Minibinder variants against leukotoxin translocation ATP-binding protein LktB

The target was leukotoxin translocation ATP-binding protein LktB, possibly a single domain of it, with the sequence: MSMKFIKEQPIIELSNIVVQFASRDGTLFNPKKFTAVNDVSLAIHAGETVGLVGQSGCGKSTLASVMIGLQKPTSGTVKFNGLEMKYGSAEARKYFGSQVSVIFQDPATALNPRMRVLDILKDPMDIHNILQPQEREKRVYDLLSRVGLPRSAALVEPTRLSGGQKQRVAIARALALNPKLIVADEPTSALDVSVRAQVLNLLADLKKELNLAMVFISHDLQTVHQVSDRIVVMNGGKIVEMGDASDVFERPTQEYTRTLIEAAPSLL

The starting design was an 80-residue minibinder: GQKEKLKLLKEMRDFLISFIDQSVALIEKMFDDFIEEIEKKGGKLTNKDLNYFSYEIADAVRFIKKIFMDPKDYYVRKIQ

Modelled complex:
Amino acid sequence: MSMKFIKEQPIIELSNIVVQFASRDGTLFNPKKFTAVNDVSLAIHAGETVGLVGQSGCGKSTLASVMIGLQKPTSGTVKFNGLEMKYGSAEARKYFGSQVSVIFQDPATALNPRMRVLDILKDPMDIHNILQPQEREKRVYDLLSRVGLPRSAALVEPTRLSGGQKQRVAIARALALNPKLIVADEPTSALDVSVRAQVLNLLADLKKELNLAMVFISHDLQTVHQVSDRIVVMNGGKIVEMGDASDVFERPTQEYTRTLIEAAPSLL
Amino acid sequence: GQKEKLKLLKEMRDFLISFIDQSVALIEKMFDDFIEEIEKKGGKLTNKDLNYFSYEIADAVRFIKKIFMDPKDYYVRKIQ
């Protein structure tokens, strides 16, 4: 590599990741295994959105579970900010929770309905000792402003919010610890069409403003094309195609990818 | 033909049940680790500790559901 251009270290780097699940009736002599992720390598940089696509069962959710620290890979290594990640302990989960945040498709189940939004957004900071205690409430209001909600939203429980408002609160919670990576798992699929564009624009704005690394998981290639810098196409637990979003969407090299693009509904 | 499809269906059952067993083990370990952490702190369980842990469990369950779909959909397509 030339000294004229040196790309910054990836926020997360997956090297030769394999995730296998053992069959119930497997034996030492006849092991049976399902390989959900099969030798996947991928690096994601700050300020970059990577769209992760493929049909259901292709391994994208299992791969995402590795990135968020839930699923230890059977083999391969994960480096986060240059450091090899450990799995399986309370300490490891707390570290992942401070650095990687998840946005799920169903905002109604992502928020504790018995807590005010203020407390929902404040609690991660209290647990991780982020900011002085007296500053945490101010940050809650800054987070709400950043996601386009009024200050009065802090005072209510999520049951008083629309689906779009609940998703904005979930996004705000995901930002509370200043994460370096956000994994957005079908974040708009449960929303009405008119609200989806608003949430997608919000995520794009936040990524730009905060220089976030983002993984956007979706089966909707039109949506992924709109929000992603690169697209990664998975089939059979493997990456089958990867490149700049426009190149993959407009000039796919794999028939599987063309089939996915042709099956995707367009926004009318 | 049909004998191969039935063989695949039996494999599907065995992998899906094994995945559920592993999922139960994961949830059990998360609880055991959380309880051990609280015991190290003198056994004082605060509402903030509990609320944060409840979010961790909810996230794990949502991902377990998503990961379950990988072997299920693989086998359904292979049988078809």

All structures and outcomes described here were computed, and none was measured.

When D21I was introduced in the first round, the predicted complex was about as tight as before. Asp21, in binder helix 1, had only grazed target Arg24. Isoleucine rested against it more fully, to no evident benefit, and the starting design remained the incumbent.

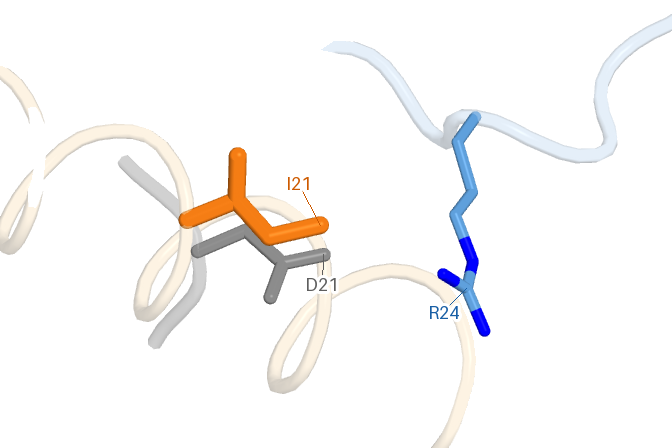
D21I beside target Arg24, with the old side chain in gray, the new one in orange and target residues in blue. Only one of the repeated predictions is pictured each time, with dashes for its possible hydrogen bonds; some don't hold up in repeat predictions, and the text doesn't count them.

Round 2 evaluated I17L with S18G, and this binder was predicted to bind far more strongly than the incumbent. In helix 1, Leu17 lay against target Arg24 as isoleucine had. Gly18 gave up serine's hydrogen bond to the backbone of target Ala22 and most of its contact with Ser23. Meanwhile, binder Asp14 gained a backbone-to-backbone hydrogen bond with target Arg24, and binder Gln22 bonded to target Gln71. Removing the serine side chain may have let this target loop settle against the helix, although neither change was tested alone. Both were carried forward.

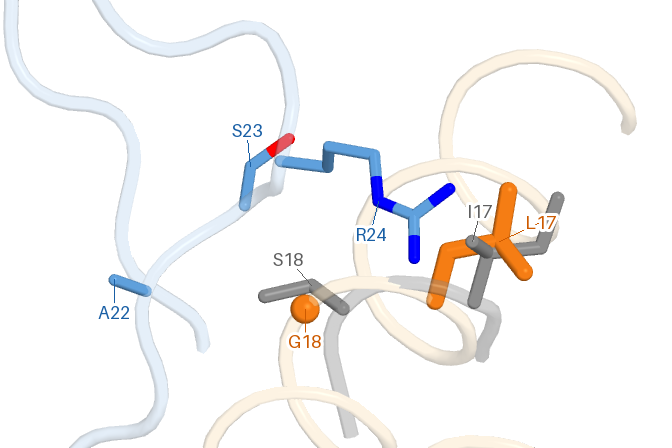
I17L and S18G with target Ala22, Ser23 and Arg24.

The D70Y variant of round 3 was predicted to bind less tightly than the incumbent. Asp70, in helix 2, had hydrogen-bonded to target Thr62 and the backbone of Gly59. Tyrosine reached target Phe34, Ala36 and the backbone of Gly237 but lost the original bonds. A compact carboxylate probably suited the backbone amides of this glycine-rich loop better than a bulky ring did.

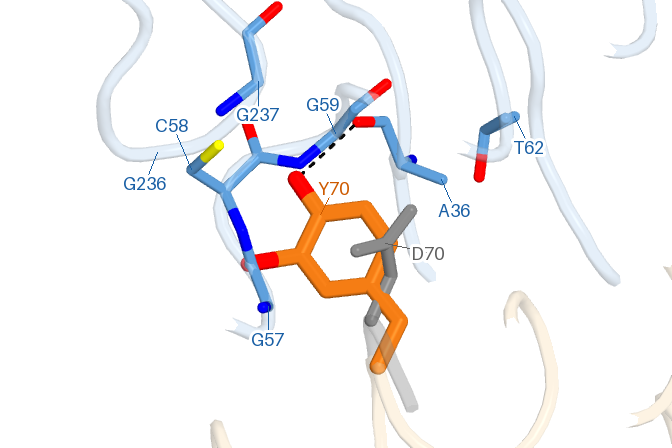
D70Y among target Ala36, Gly57, Cys58, Gly59, Thr62 and Gly237.

Round 4 set R62S against the incumbent, and the variant's modelled binding was weaker. Arg62, in helix 2, had touched target Phe104 and hydrogen-bonded to the backbone of Thr109. Serine kept only the Phe104 contact and was probably too short to reach a polar partner there.

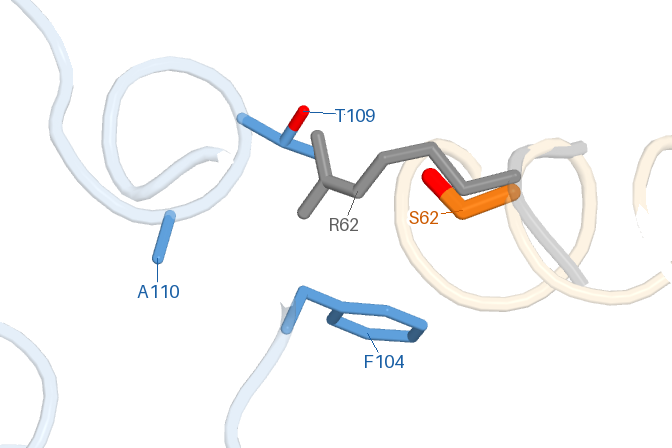
R62S with target Phe104, Thr109 and Ala110.

In round 5, the predicted outcome of P71I for engagement of the target was an improvement. Pro71, in helix 2, had contacted target Phe34, whereas isoleucine reached both Phe34 and Phe21. The larger hydrophobic side chain plausibly covered this aromatic patch better, and removing a proline may also have steadied the helix. Ile71 joined the incumbent.

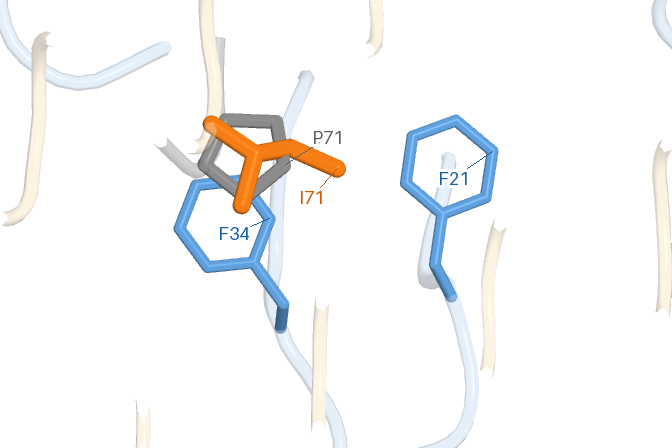
P71I beside target Phe21 and Phe34.

With K29E introduced in round 6, the computed complex was about as tight as the incumbent's. Lys29, in helix 1, had made only glancing contact with target Gly88 and Arg93. Glutamate sat against Gly88 and formed a salt bridge with Arg93, which perhaps repaid little more than the cost of displacing water. The change was not kept.

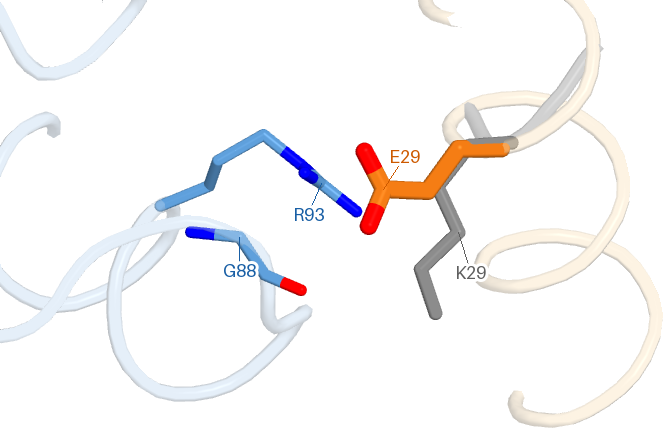
K29E near target Gly88 and Arg93.

Round 7 evaluated R62Y, giving a binder expected to bind about as strongly as the incumbent. Tyrosine kept the contact with target Phe104 and replaced arginine's hydrogen bond to the Thr109 backbone with bonds to Asp185 and the Gln105 backbone. Farther off, binder Tyr52 lost its hold on target His128. Gains and losses apparently balanced, and Arg62 stayed.

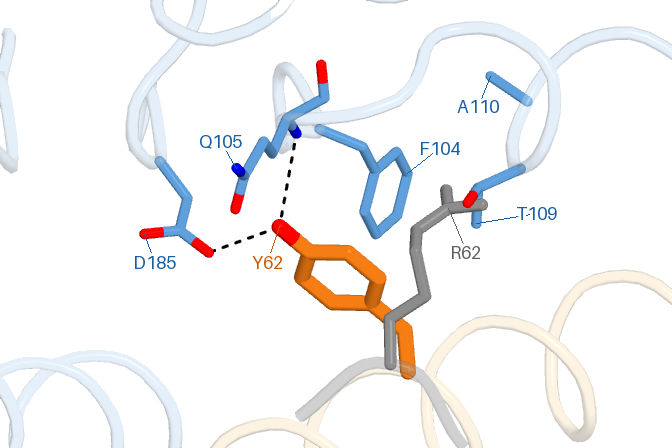
R62Y with target Phe104, Gln105, Thr109, Ala110 and Asp185.

The variant of round 8, carrying F19Y and R77E, was predicted to bind about as tightly as the incumbent. Tyr19, in helix 1, met target Phe21 just as phenylalanine had. In helix 2, Glu77 lost arginine's hydrogen bond to the backbone of target Ser56 and merely brushed Gln55. That bond seemed dispensable unless the changes offset each other, and neither was kept.

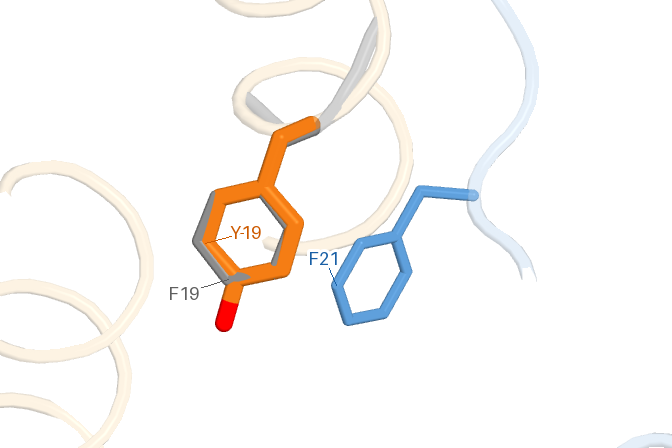
F19Y beside target Phe21.

Round 9 set D21Y with K66Y against the incumbent, and predicted binding was far weaker. Binder Asp21 had by now formed a salt bridge with target Arg24, and Lys66, in helix 2, had one with target Asp185. The tyrosines still touched these partners, and Tyr66 also reached target Phe104, but both bridges were gone. The earlier tolerance of D21I cast suspicion on the loss of Lys66, though that test came before the Asp21 bridge existed and could not settle the blame.

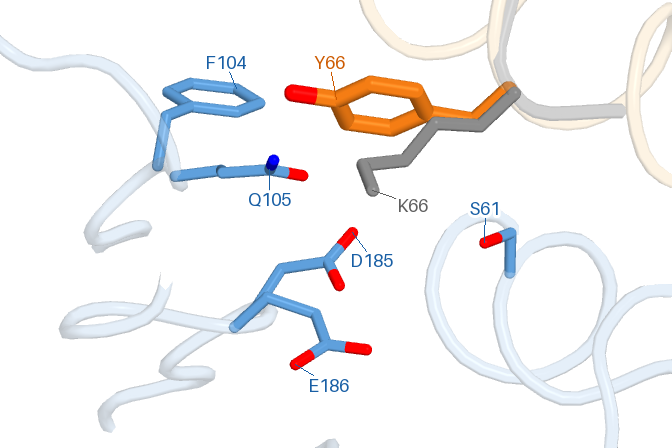
K66Y among target Ser61, Phe104, Gln105, Asp185 and Glu186.

In round 10, the computed outcome of F19Y with K48S was essentially no change in engagement. Binder Tyr19 again lay against target Phe21. Ser48, in helix 2, lost lysine's salt bridges to target Asp123 and Asp126, which suggested that they contributed little. The incumbent stood.

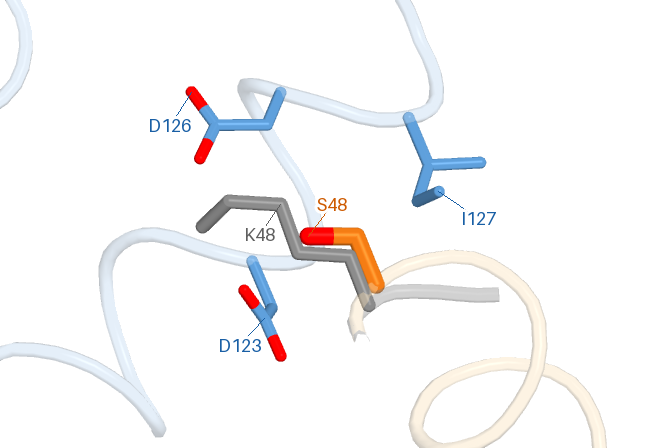
K48S near target Asp123, Asp126 and Ile127.

When D70N and Y74W were introduced in round 11, the predicted complex was weaker. In helix 2, Asn70 kept the hydrogen bonds to target Ser56 and the Gly57 backbone, and Trp74 met target Phe34 as tyrosine had, so the contacts did not explain the result. Either the missing charge or the larger ring could have been responsible.

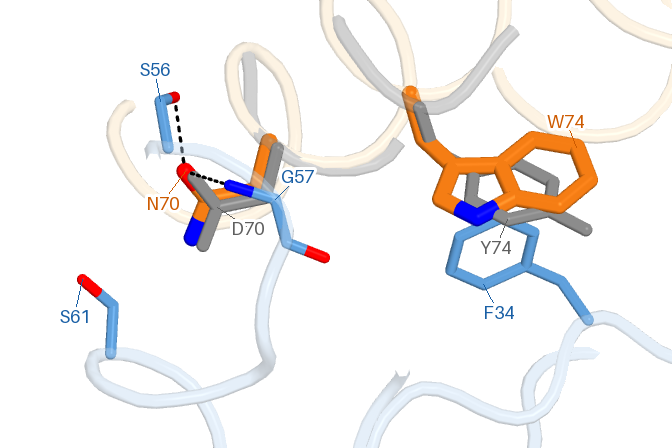
D70N and Y74W with target Phe34, Ser56, Gly57 and Ser61.

Round 12 evaluated D59V with R62Y, and this binder was predicted to bind more strongly than the incumbent. Val59, in helix 2, took aspartate's place against target Phe104, while Tyr62 again bonded to target Asp185 and the Gln105 backbone. Binder Tyr55 traded its bond to target Asn112 for one to Arg173 and a contact with Phe104. Since R62Y alone had been neutral, D59V made the difference, at least alongside Tyr62, probably because a nonpolar side chain suited the target's aromatic ring better than a carboxylate. Both changes were carried forward.

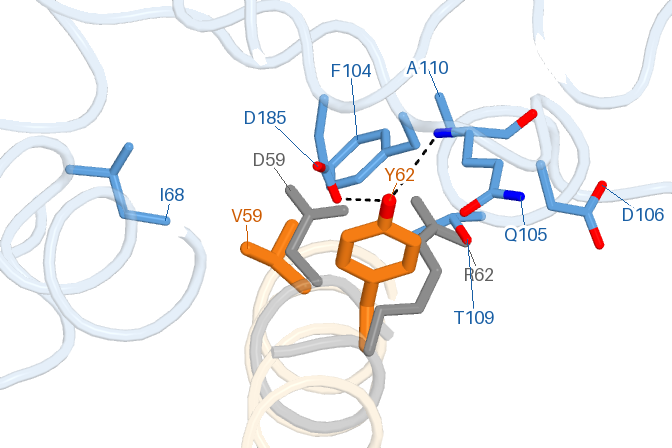
D59V and R62Y with target Ile68, Phe104, Gln105, Thr109 and Asp185.

The A60L variant of round 13 was expected to bind about as tightly as the incumbent. Ala60, in helix 2, already rested against target Leu70, and leucine only skimmed it. The extra bulk bought no extra contact and was not kept.

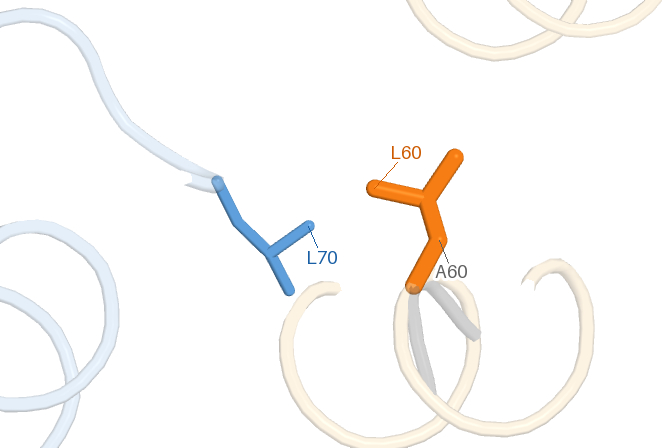
A60L beside target Leu70.

Round 14 set F63M against the incumbent, and modelled binding was about the same. Phe63, in helix 2, occupied a largely hydrophobic site formed by target Ala64, Ser65, Ile68, Leu70 and Val102. Methionine covered most of it, exchanging Val102 for Ser61, so an aromatic ring seemed unnecessary. Phe63 was retained.

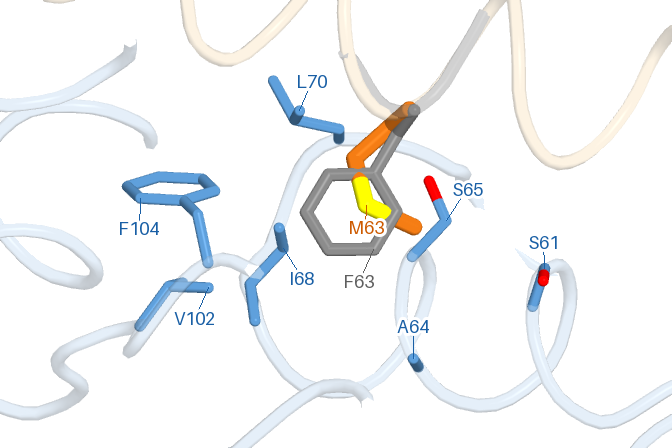
F63M among target Ser61, Ala64, Ser65, Ile68, Leu70 and Val102.

In round 15, the predicted outcome of L17Q was no real change in engagement, and Leu17 stayed. Glutamine lay along target Arg24 as leucine had, and binder Glu11 gained a salt bridge with target Lys32. This tolerance hinted, without proving it, that Gly18 had mattered more than Leu17 in round 2.

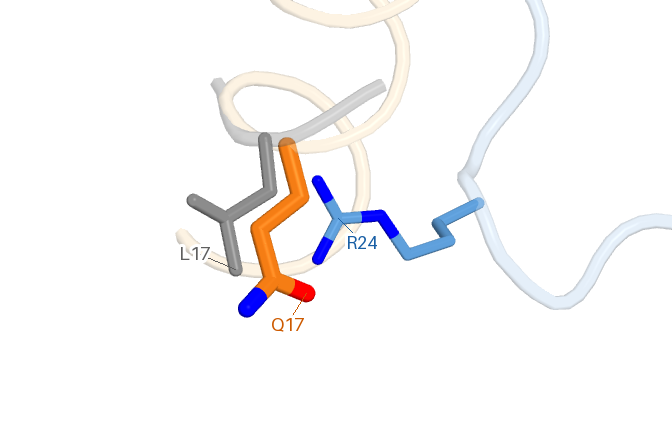
L17Q beside target Arg24.

The best design overall was the incumbent from round 12, carrying I17L, S18G, D59V, R62Y and P71I. It was predicted to bind far more strongly than the start, and its interface was modelled with confidence. Its sequence was: GQKEKLKLLKEMRDFLLGFIDQSVALIEKMFDDFIEEIEKKGGKLTNKDLNYFSYEIAVAVYFIKKIFMDIKDYYVRKIQ

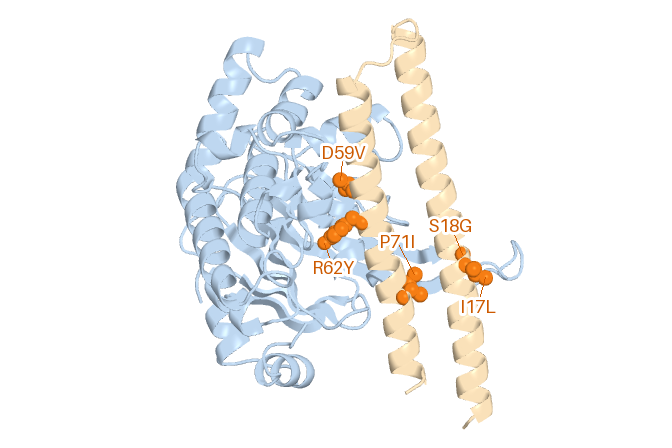
The whole final complex, with the target in pale blue, the binder in pale orange and the side chains that differ from the start as orange spheres.

Taken together, the predictions favored nonpolar side chains along binder helix 2: valine at 59 against target Phe104, phenylalanine or methionine at 63 near target Ile68 and Leu70, and isoleucine at 71 against target Phe21 and Phe34. Among polar contacts, they favored aspartate at 70 for the target's glycine-rich loop, arginine or tyrosine at 62 to reach the target backbone, and probably lysine at 66 for target Asp185. In helix 1 they favored glycine at 18, tested together with Leu17, beside the target loop from Ala22 to Arg24.

Binder positions 17, 19, 29, 48, 60 and 77 appeared tolerant of the changes tried. The predictions argued against serine at 62, tyrosine at 70, D70N combined with Y74W, and above all replacing the salt bridges of both Asp21 and Lys66 with tyrosine contacts.